The target was a BON domain protein from Gemmataceae: MSLPELVTQRVADRTSRRVQNLEVEIATGGDRVVLRGRASSYHVKQLAQQGAREALPHARLENAIVVE

The starting binder was an antibody Fv, numbered sequentially along each chain: VH: EVQLVESGPALVKPTQTLTLTCSFSGFSLSTELAIVSWIRQPPGKALEWLALILIFEGRDYITYSSSLKTRLTISKDTSKSQVVLTMTNMDPVDTATYYCARLEFPPGGVAIIIALWGRGTLVTVSS VL: QPVLTQPPSASGTPGQRVTISCSGSSSNIEKYYISWYQQVPGTAPKLLIYGNNNRPSGVPDRFSGSKSATSASLAISGLQSEDEADYYCAANVDVSHLIYVFGGGTKLTVL

In silico complex, binder last:
Amino acid sequence: MSLPELVTQRVADRTSRRVQNLEVEIATGGDRVVLRGRASSYHVKQLAQQGAREALPHARLENAIVVE
Amino acid sequence: EVQLVESGPALVKPTQTLTLTCSFSGFSLSTELAIVSWIRQPPGKALEWLALILIFEGRDYITYSSSLKTRLTISKDTSKSQVVLTMTNMDPVDTATYYCARLEFPPGGVAIIIALWGRGTLVTVSS
Amino acid sequence: QPVLTQPPSASGTPGQRVTISCSGSSSNIEKYYISWYQQVPGTAPKLLIYGNNNRPSGVPDRFSGSKSATSASLAISGLQSEDEADYYCAANVDVSHLIYVFGGGTKLTVL
């Protein structure tokens, strides 16, 4: 298990697995964390951000989940 | 106040297994993300990273120095606020001061840093 | 295997500025956030610089860090006798798998 996988599990739990194709990427050198995927609502996108923040409370977080 | 204290034997014979315990005060391993590492330093020589355990919500992520991974085991006892390192088949070249350390994610990033070091415990491997 | 290379020693006189280098392969160190640790003889190391150039609270501003694509530097201005110590660069060389590496250390002598 890696740090991206740990964050992915927390986000999946928080969103009840409602983010499709969820990916967590640590940008080069660890200066930010990027959430990618597709969500059906902005509420689900916000839950994903809350999940990532719970794992990484101080990280620079980019929420690139697309709401469709 | 957060503190880390190493404990274990001061003398180990060659071939024996070393067991070191890192005891924490001022925080709990069960309530927040915790990152603990072991580092050693032979007398007069450089620091060498040995192992790390990341503890988050009842799950552990463990990694070891590649050169020593077959000899190392790191584990936790959450109820005792302890992290334990074992190192098998000790040899006189393993004589070193052994440190436990608390690591943290720095502000604005995820490349971990060593925020707090224990005082260290000298382990001598000799007949 | 990622390697961080430091000169084994450095020296200066009180009041001078000294720098300690930390190098690796160009592509590897460019992506790393470098930390520096100070170890006064007989004591445990302490964090001096993180994230290439950030000073934690309580570290004097005469300590500074910098990084280029191929090397990192610790600078100590206004050198004082208590700065005589060993200095280590280090990095989380695999951020995803939490792998950490120290440089070989530099013994700083204050003449």
């Amino acid at each position: 298990m890696s740090l991206p996988e740990l964050v992915t599990q927390r986000v999946a739990d928080r969103t009840s697995r409602r983010v499709q194709n969820l990916e967590v990427e640590i940008a080069t050198g660890g200066d930010r964390v990027v959430l990618r995927g597709r969500a059906s609502s902005y509420h689900v996108k916000q839950l994903a951000q809350q999940g990532a923040r719970e794992a990484l409370p101080h990280a620079r977080l980019e929420n690139a989940i697309v709401v469709e | 106040e957060v503190q880390l204290v190493e404990s274990g034997p001061a003398l180990v014979k060659p071939t024996q297994t070393l067991t070191l315990t890192c005891s924490f005060s001022g925080f709990s391993l069960s309530t927040e993300l915790a990152i603990v590492s072991w580092i050693r330093q032979p007398p007069g020589k450089a620091l060498e990273w040995l192992a790390l355990i990341l503890i988050f919500e009842g799950r552990d992520y463990i990694t070891y120095s590649s050169s020593l991974k077959t000899r190392l085991t790191i584990s936790k006892d959450t109820s005792k606020s302890q992290v334990v390192l074992t190192m098998t088949n000790m040899d006189p070249v393993d004589t070193a001061t052994y440190y436990c350390a608390r690591l943290e994610f720095p502000p604005g990033g995820v490349a971990i840093i060593i925020a707090l070091w224990g005082r260290g415990t000298l382990v001598t491997v000799s007949s | 295997q990622p390697v961080l290379t430091q000169p084994p020693s450095a020296s200066g006189t009180p009041g001078q500025r000294v720098t300690i280098s930390c190098s690796g392969s160009s592509s590897n160190i460019e992506k790393y956030y470098i930390s520096w640790y100070q170890q006064v003889p007989g004591t445990a190391p302490k964090l001096l610089i993180y994230g290439n150039n950030n000073r934690p609270s309580g570290v004097p501003d005469r300590f500074s860090g910098s990084k280029s694509a191929t090397s990192a530097s610790l600078a100590i201005s206004g050198l004082q006798s208590e700065d005589e110590a060993d200095y280590y660069c280090a990095a989380n060389v695999d951020v995803s798998h939490l792998i950490y590496v120290f440089g070989g250390g530099t013994k700083l002598t204050v003449l």

The site included target helix residues L3, L6, R10 and A55, the N-terminus, and the loops around G30 and H58. Heavy-chain CDR-H2 lay against the helices, CDR-H3 reached both loops, and the light chain met target L3, P4 and G29 to D31. All structures, and all gains, losses and ties in binding, were computed rather than measured.

Heavy-chain R59→K, E104→Q and A111→S together improved predicted affinity. The arginine had formed a hydrogen bond with target Q9 and a salt bridge with D13, whereas the lysine only grazed Q9. Heavy-chain Y61 shifted from target S2 to L6, while positions 104 and 111 still made little or no contact. These contacts did not readily explain the gain. The variant became the baseline.

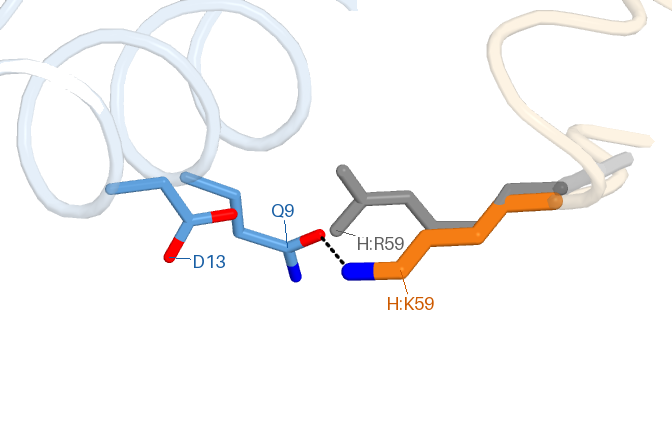
Heavy-chain R59→K beside target Q9 and D13, with the old side chain gray, the new one orange and target residues blue. Only one of the repeated predictions is pictured each time, with dashes for its possible hydrogen bonds; the text goes by what most predictions agree on, which may be fewer bonds.

With heavy-chain Y61→H and P106→T and light-chain S96→L, the modelled grip was looser, and the baseline stood. The tyrosine had touched target M1 and L6 and hydrogen-bonded to Q9; histidine offered only a hydrogen bond to the M1 backbone. That loss may have outweighed the leucine's new contact with target I26. Position 106 stayed peripheral.

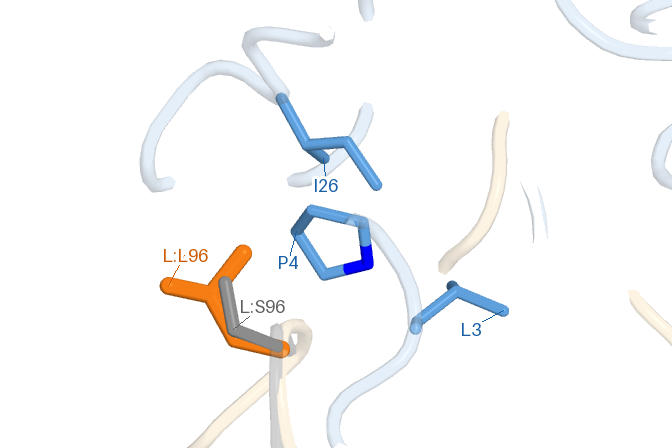
Light-chain S96→L with target L3, P4 and I26.

Heavy-chain E57→D with light-chain Y33→T and H97→N was predicted to be roughly neutral and was not kept. Aspartate preserved the salt bridge to target R10 but sat near the like-charged D13. Threonine replaced the tyrosine's packing against target G29 and D31 with a hydrogen bond to the G29 backbone, and asparagine only brushed target S2.

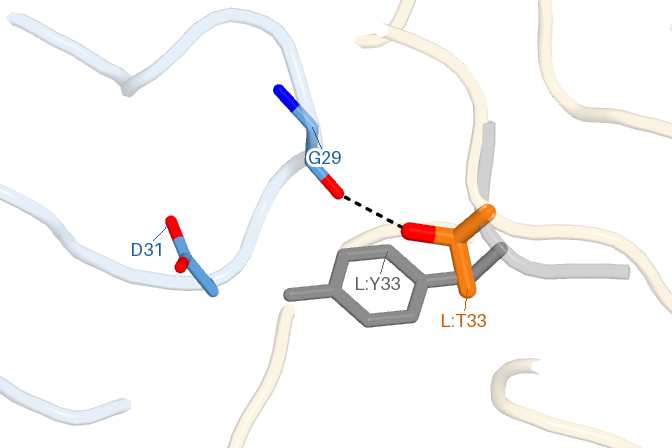
Light-chain Y33→T with target G29 and D31.

For heavy-chain E32→G, L33→P and E57→D, computed affinity was higher than the baseline's. Leucine had scarcely reached target A55, whereas proline rested against both A55 and P57. Position 32 made no lasting contact, and aspartate again paired with target R10 near D13. The proline's nonpolar fit was a plausible cause, though it was not isolated. All three substitutions were carried forward.

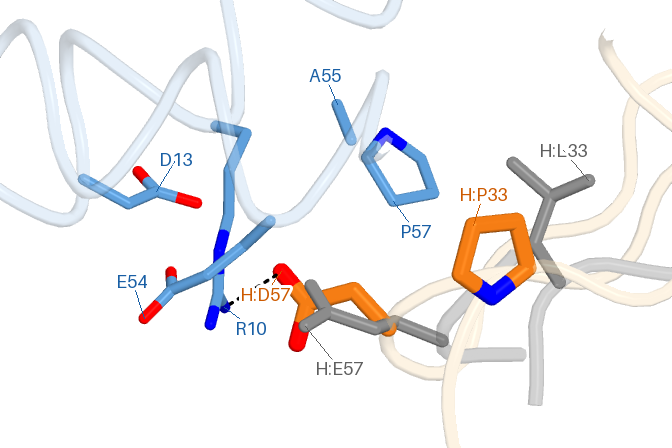
Heavy-chain E57→D and L33→P with target R10, D13, A55 and P57.

Modelled in complex, the heavy-chain Y61→I variant appeared to be a stronger binder. Tyrosine had contacted target M1 and L6; isoleucine added S2 and L3, and heavy-chain K59 also settled against target M1 and L6. A compact, branched hydrocarbon probably suited this largely nonpolar patch better than a long aromatic side chain. This variant became the baseline.

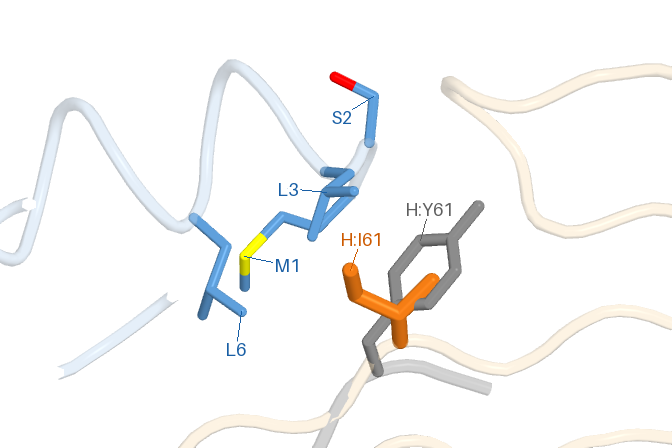
Heavy-chain Y61→I with target M1, S2, L3 and L6.

The computed verdict on heavy-chain F56→T, I61→P and G108→E was an impaired binder. Phenylalanine had spanned target L6, R10, E54 and A55, of which threonine retained only L6. Proline gave up target S2 and L3, and glutamate lost the glycine's backbone hydrogen bond to target H58. Any of these losses could have contributed, and the substitutions were discarded.

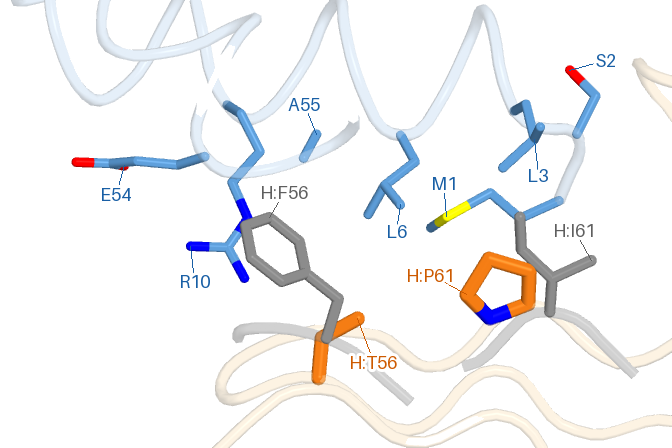
Heavy-chain I61→P and F56→T with target M1, S2, L3, L6, R10, E54 and A55.

Heavy-chain I61→N weakened predicted affinity. Asparagine only skimmed target M1 and L6, and heavy-chain K59 lost target L6 while gaining a hydrogen bond to Q9. Since asparagine is close to isoleucine in size, its polarity was the likely mismatch with this patch. Isoleucine was retained.

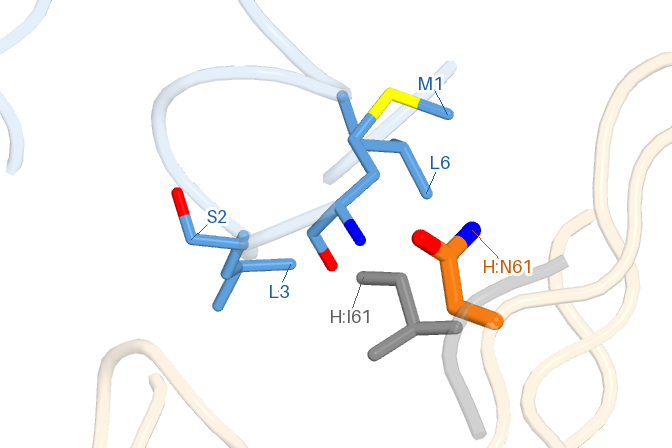
Heavy-chain I61→N with target M1, S2, L3 and L6.

The heavy-chain reversions P33→L, K59→R and I61→Y gave a looser predicted grip and were dropped. Arginine regained its hydrogen bond to target Q9 and salt bridge to D13, but lacked the lysine's contacts with M1 and L6. Leucine drew back from target A55 and P57, and tyrosine met only target M1. The restored polar bonds apparently could not offset the lost packing.

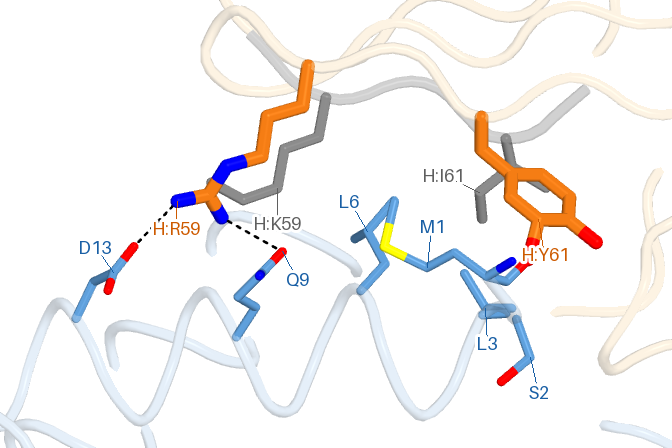
Heavy-chain I61→Y and K59→R with target M1, S2, L3, L6, Q9 and D13.

Heavy-chain F56→K was predicted to make a far worse binder and was rejected. Lysine still lay against target L6 and A55 and hydrogen-bonded to the E54 backbone, but the ring's packing against R10 and E54 disappeared. Heavy-chain P33 also lost target A55. A broad aromatic face probably mattered here, and a positive charge near target R10 may have added to the cost.

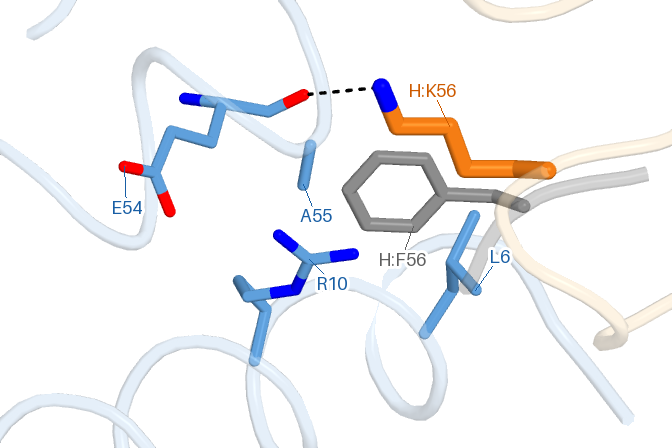
Heavy-chain F56→K with target L6, R10, E54 and A55.

With heavy-chain L54→Y, I61→Y and G109→F, computed affinity was far below that of the baseline, which stood. Previously marginal positions gained contacts: Y54 with target L3, L6 and the A55 backbone, and F109 with target D31. However, position 61 lost target L3 and L6, and heavy-chain F56 lost target L6. The added bulk may have displaced better-fitting side chains.

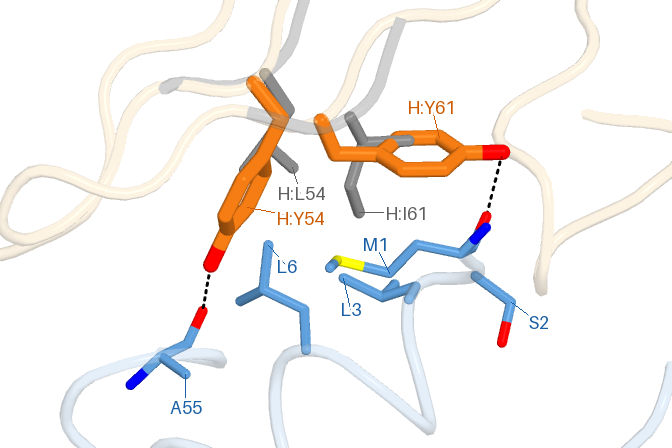
Heavy-chain I61→Y and L54→Y with target M1, S2, L3, L6 and A55.

In the modelled complex, heavy-chain P33→I and V110→Q with light-chain L98→S appeared to bind far more weakly. Isoleucine lost the proline's fit against target A55 and P57, and serine lost a faint contact with target L3. Glutamine kept the valine's contacts and added target A59, but put a polar side chain beside target L56, which may have been costly. Heavy-chain G108 also lost its backbone bond to target H58. None of these substitutions was kept.

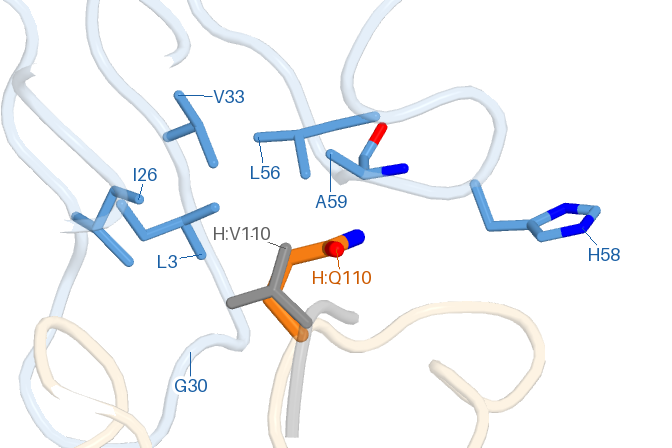
Heavy-chain V110→Q with target G30, L56, H58 and A59.

For heavy-chain F56→W and P107→R with light-chain V95→T, the predicted verdict was a severely impaired binder, so the baseline stayed. Tryptophan touched the same target residues as phenylalanine, position 107 remained at the edge of target H58, and threonine lost the valine's packing against target G30. These modest contact changes did not explain so large a drop.

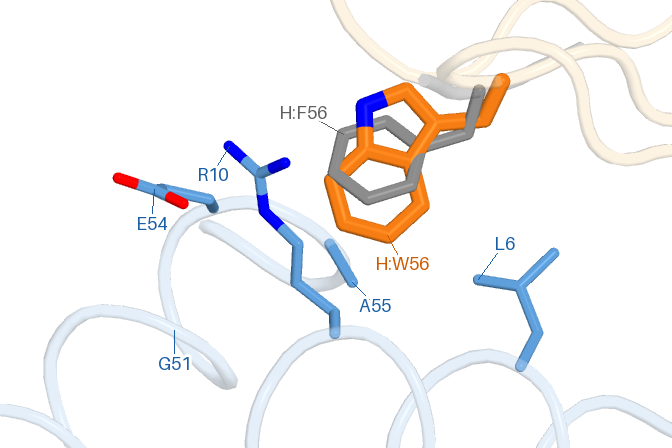
Heavy-chain F56→W with target L6, R10, G51, E54 and A55.

Light-chain S96→F left predicted affinity about as it was and was not adopted. Phenylalanine kept the backbone hydrogen bond to target L3 and the contact with P4, and also reached I26. Because that bond needs no particular side chain, it may explain the tolerance here.

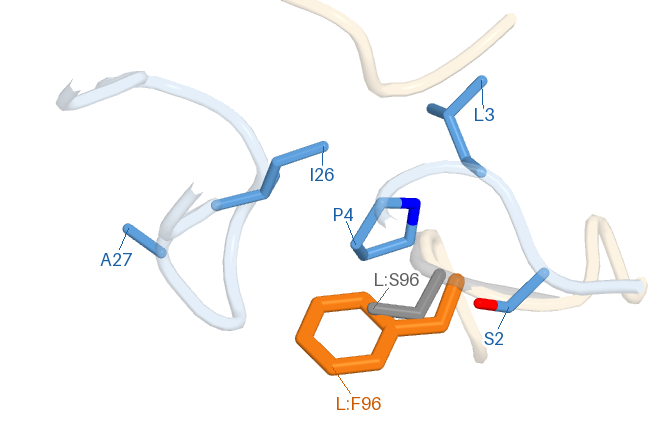
Light-chain S96→F with target L3, P4 and I26.

With heavy-chain P107→E and light-chain S96→H and L98→I, the modelled grip was about as tight as before, and the baseline was retained. Histidine preserved the serine's contacts, leaned on target I26 and hydrogen-bonded to its backbone. Position 107 still only brushed target H58, and position 98 lost its slight touch on target L3. Reaching target I26 again came with no net gain.

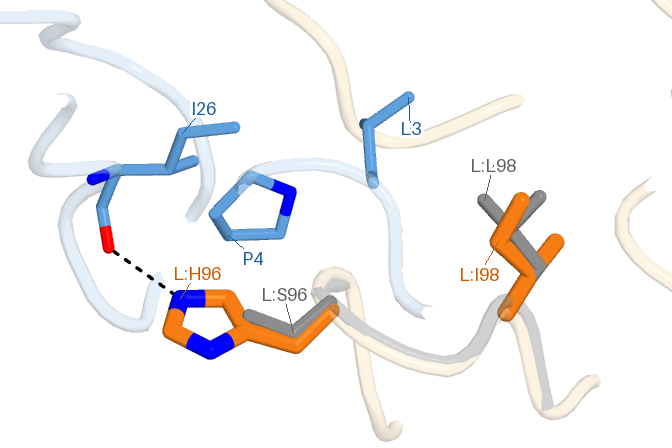
Light-chain S96→H and L98→I with target L3, P4 and I26.

Heavy-chain G109→M with light-chain K31→N and H97→Q was, by prediction, probably a neutral change and was not carried forward. Methionine, like glycine, made only glancing contact with target G30 and H58. Asparagine took over the lysine's contact with target T28, while glutamine sat more loosely than histidine against target S2.

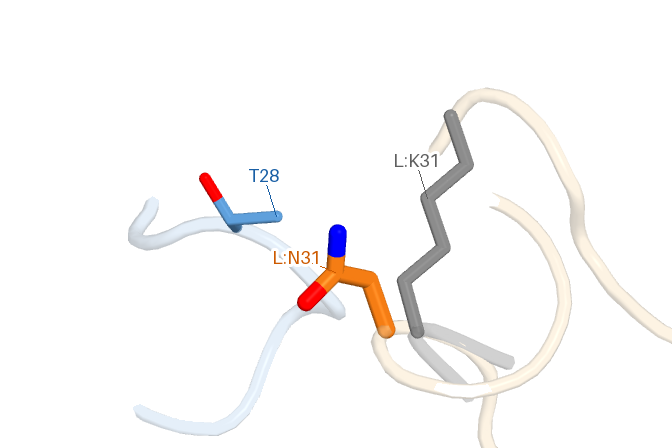
Light-chain K31→N with target T28.

The best design carried heavy-chain E32→G, L33→P, E57→D, R59→K, Y61→I, E104→Q and A111→S with an unchanged light chain. Its interface was modelled with confidence, and it was predicted to bind far better than the start: VH: EVQLVESGPALVKPTQTLTLTCSFSGFSLSTGPAIVSWIRQPPGKALEWLALILIFDGKDIITYSSSLKTRLTISKDTSKSQVVLTMTNMDPVDTATYYCARLQFPPGGVSIIIALWGRGTLVTVSS VL: QPVLTQPPSASGTPGQRVTISCSGSSSNIEKYYISWYQQVPGTAPKLLIYGNNNRPSGVPDRFSGSKSATSASLAISGLQSEDEADYYCAANVDVSHLIYVFGGGTKLTVL

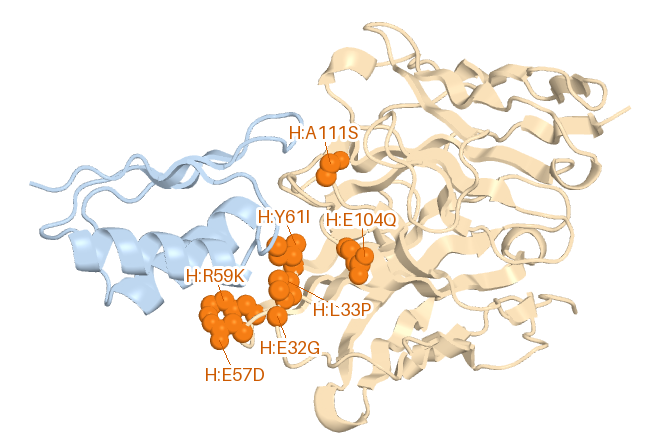
The whole final complex, with the target pale blue, the binder pale orange and side chains that differ from the start as orange spheres.

Overall, the predictions favored close nonpolar packing against the target's helices and N-terminus. Single substitutions gave the clearest evidence: heavy-chain 61 preferred isoleucine to tyrosine or asparagine against target M1, L3 and L6, and heavy-chain 56 strongly preferred phenylalanine to lysine between target L6, R10, E54 and A55. Combined substitutions suggested, less firmly, proline at heavy-chain 33, lysine at 59, either acidic residue at 57 opposite target R10, and glycine at 108 and valine at 110, whose backbones bonded to target H58 and G30. Heavy-chain F105, against target L3 and L56, was never varied. Light-chain 96 bonded through its backbone and tolerated larger side chains. The predictions argued against polar or charged replacements at heavy-chain 56 and 61, and against adding several bulky rings at once, even where these made new contacts.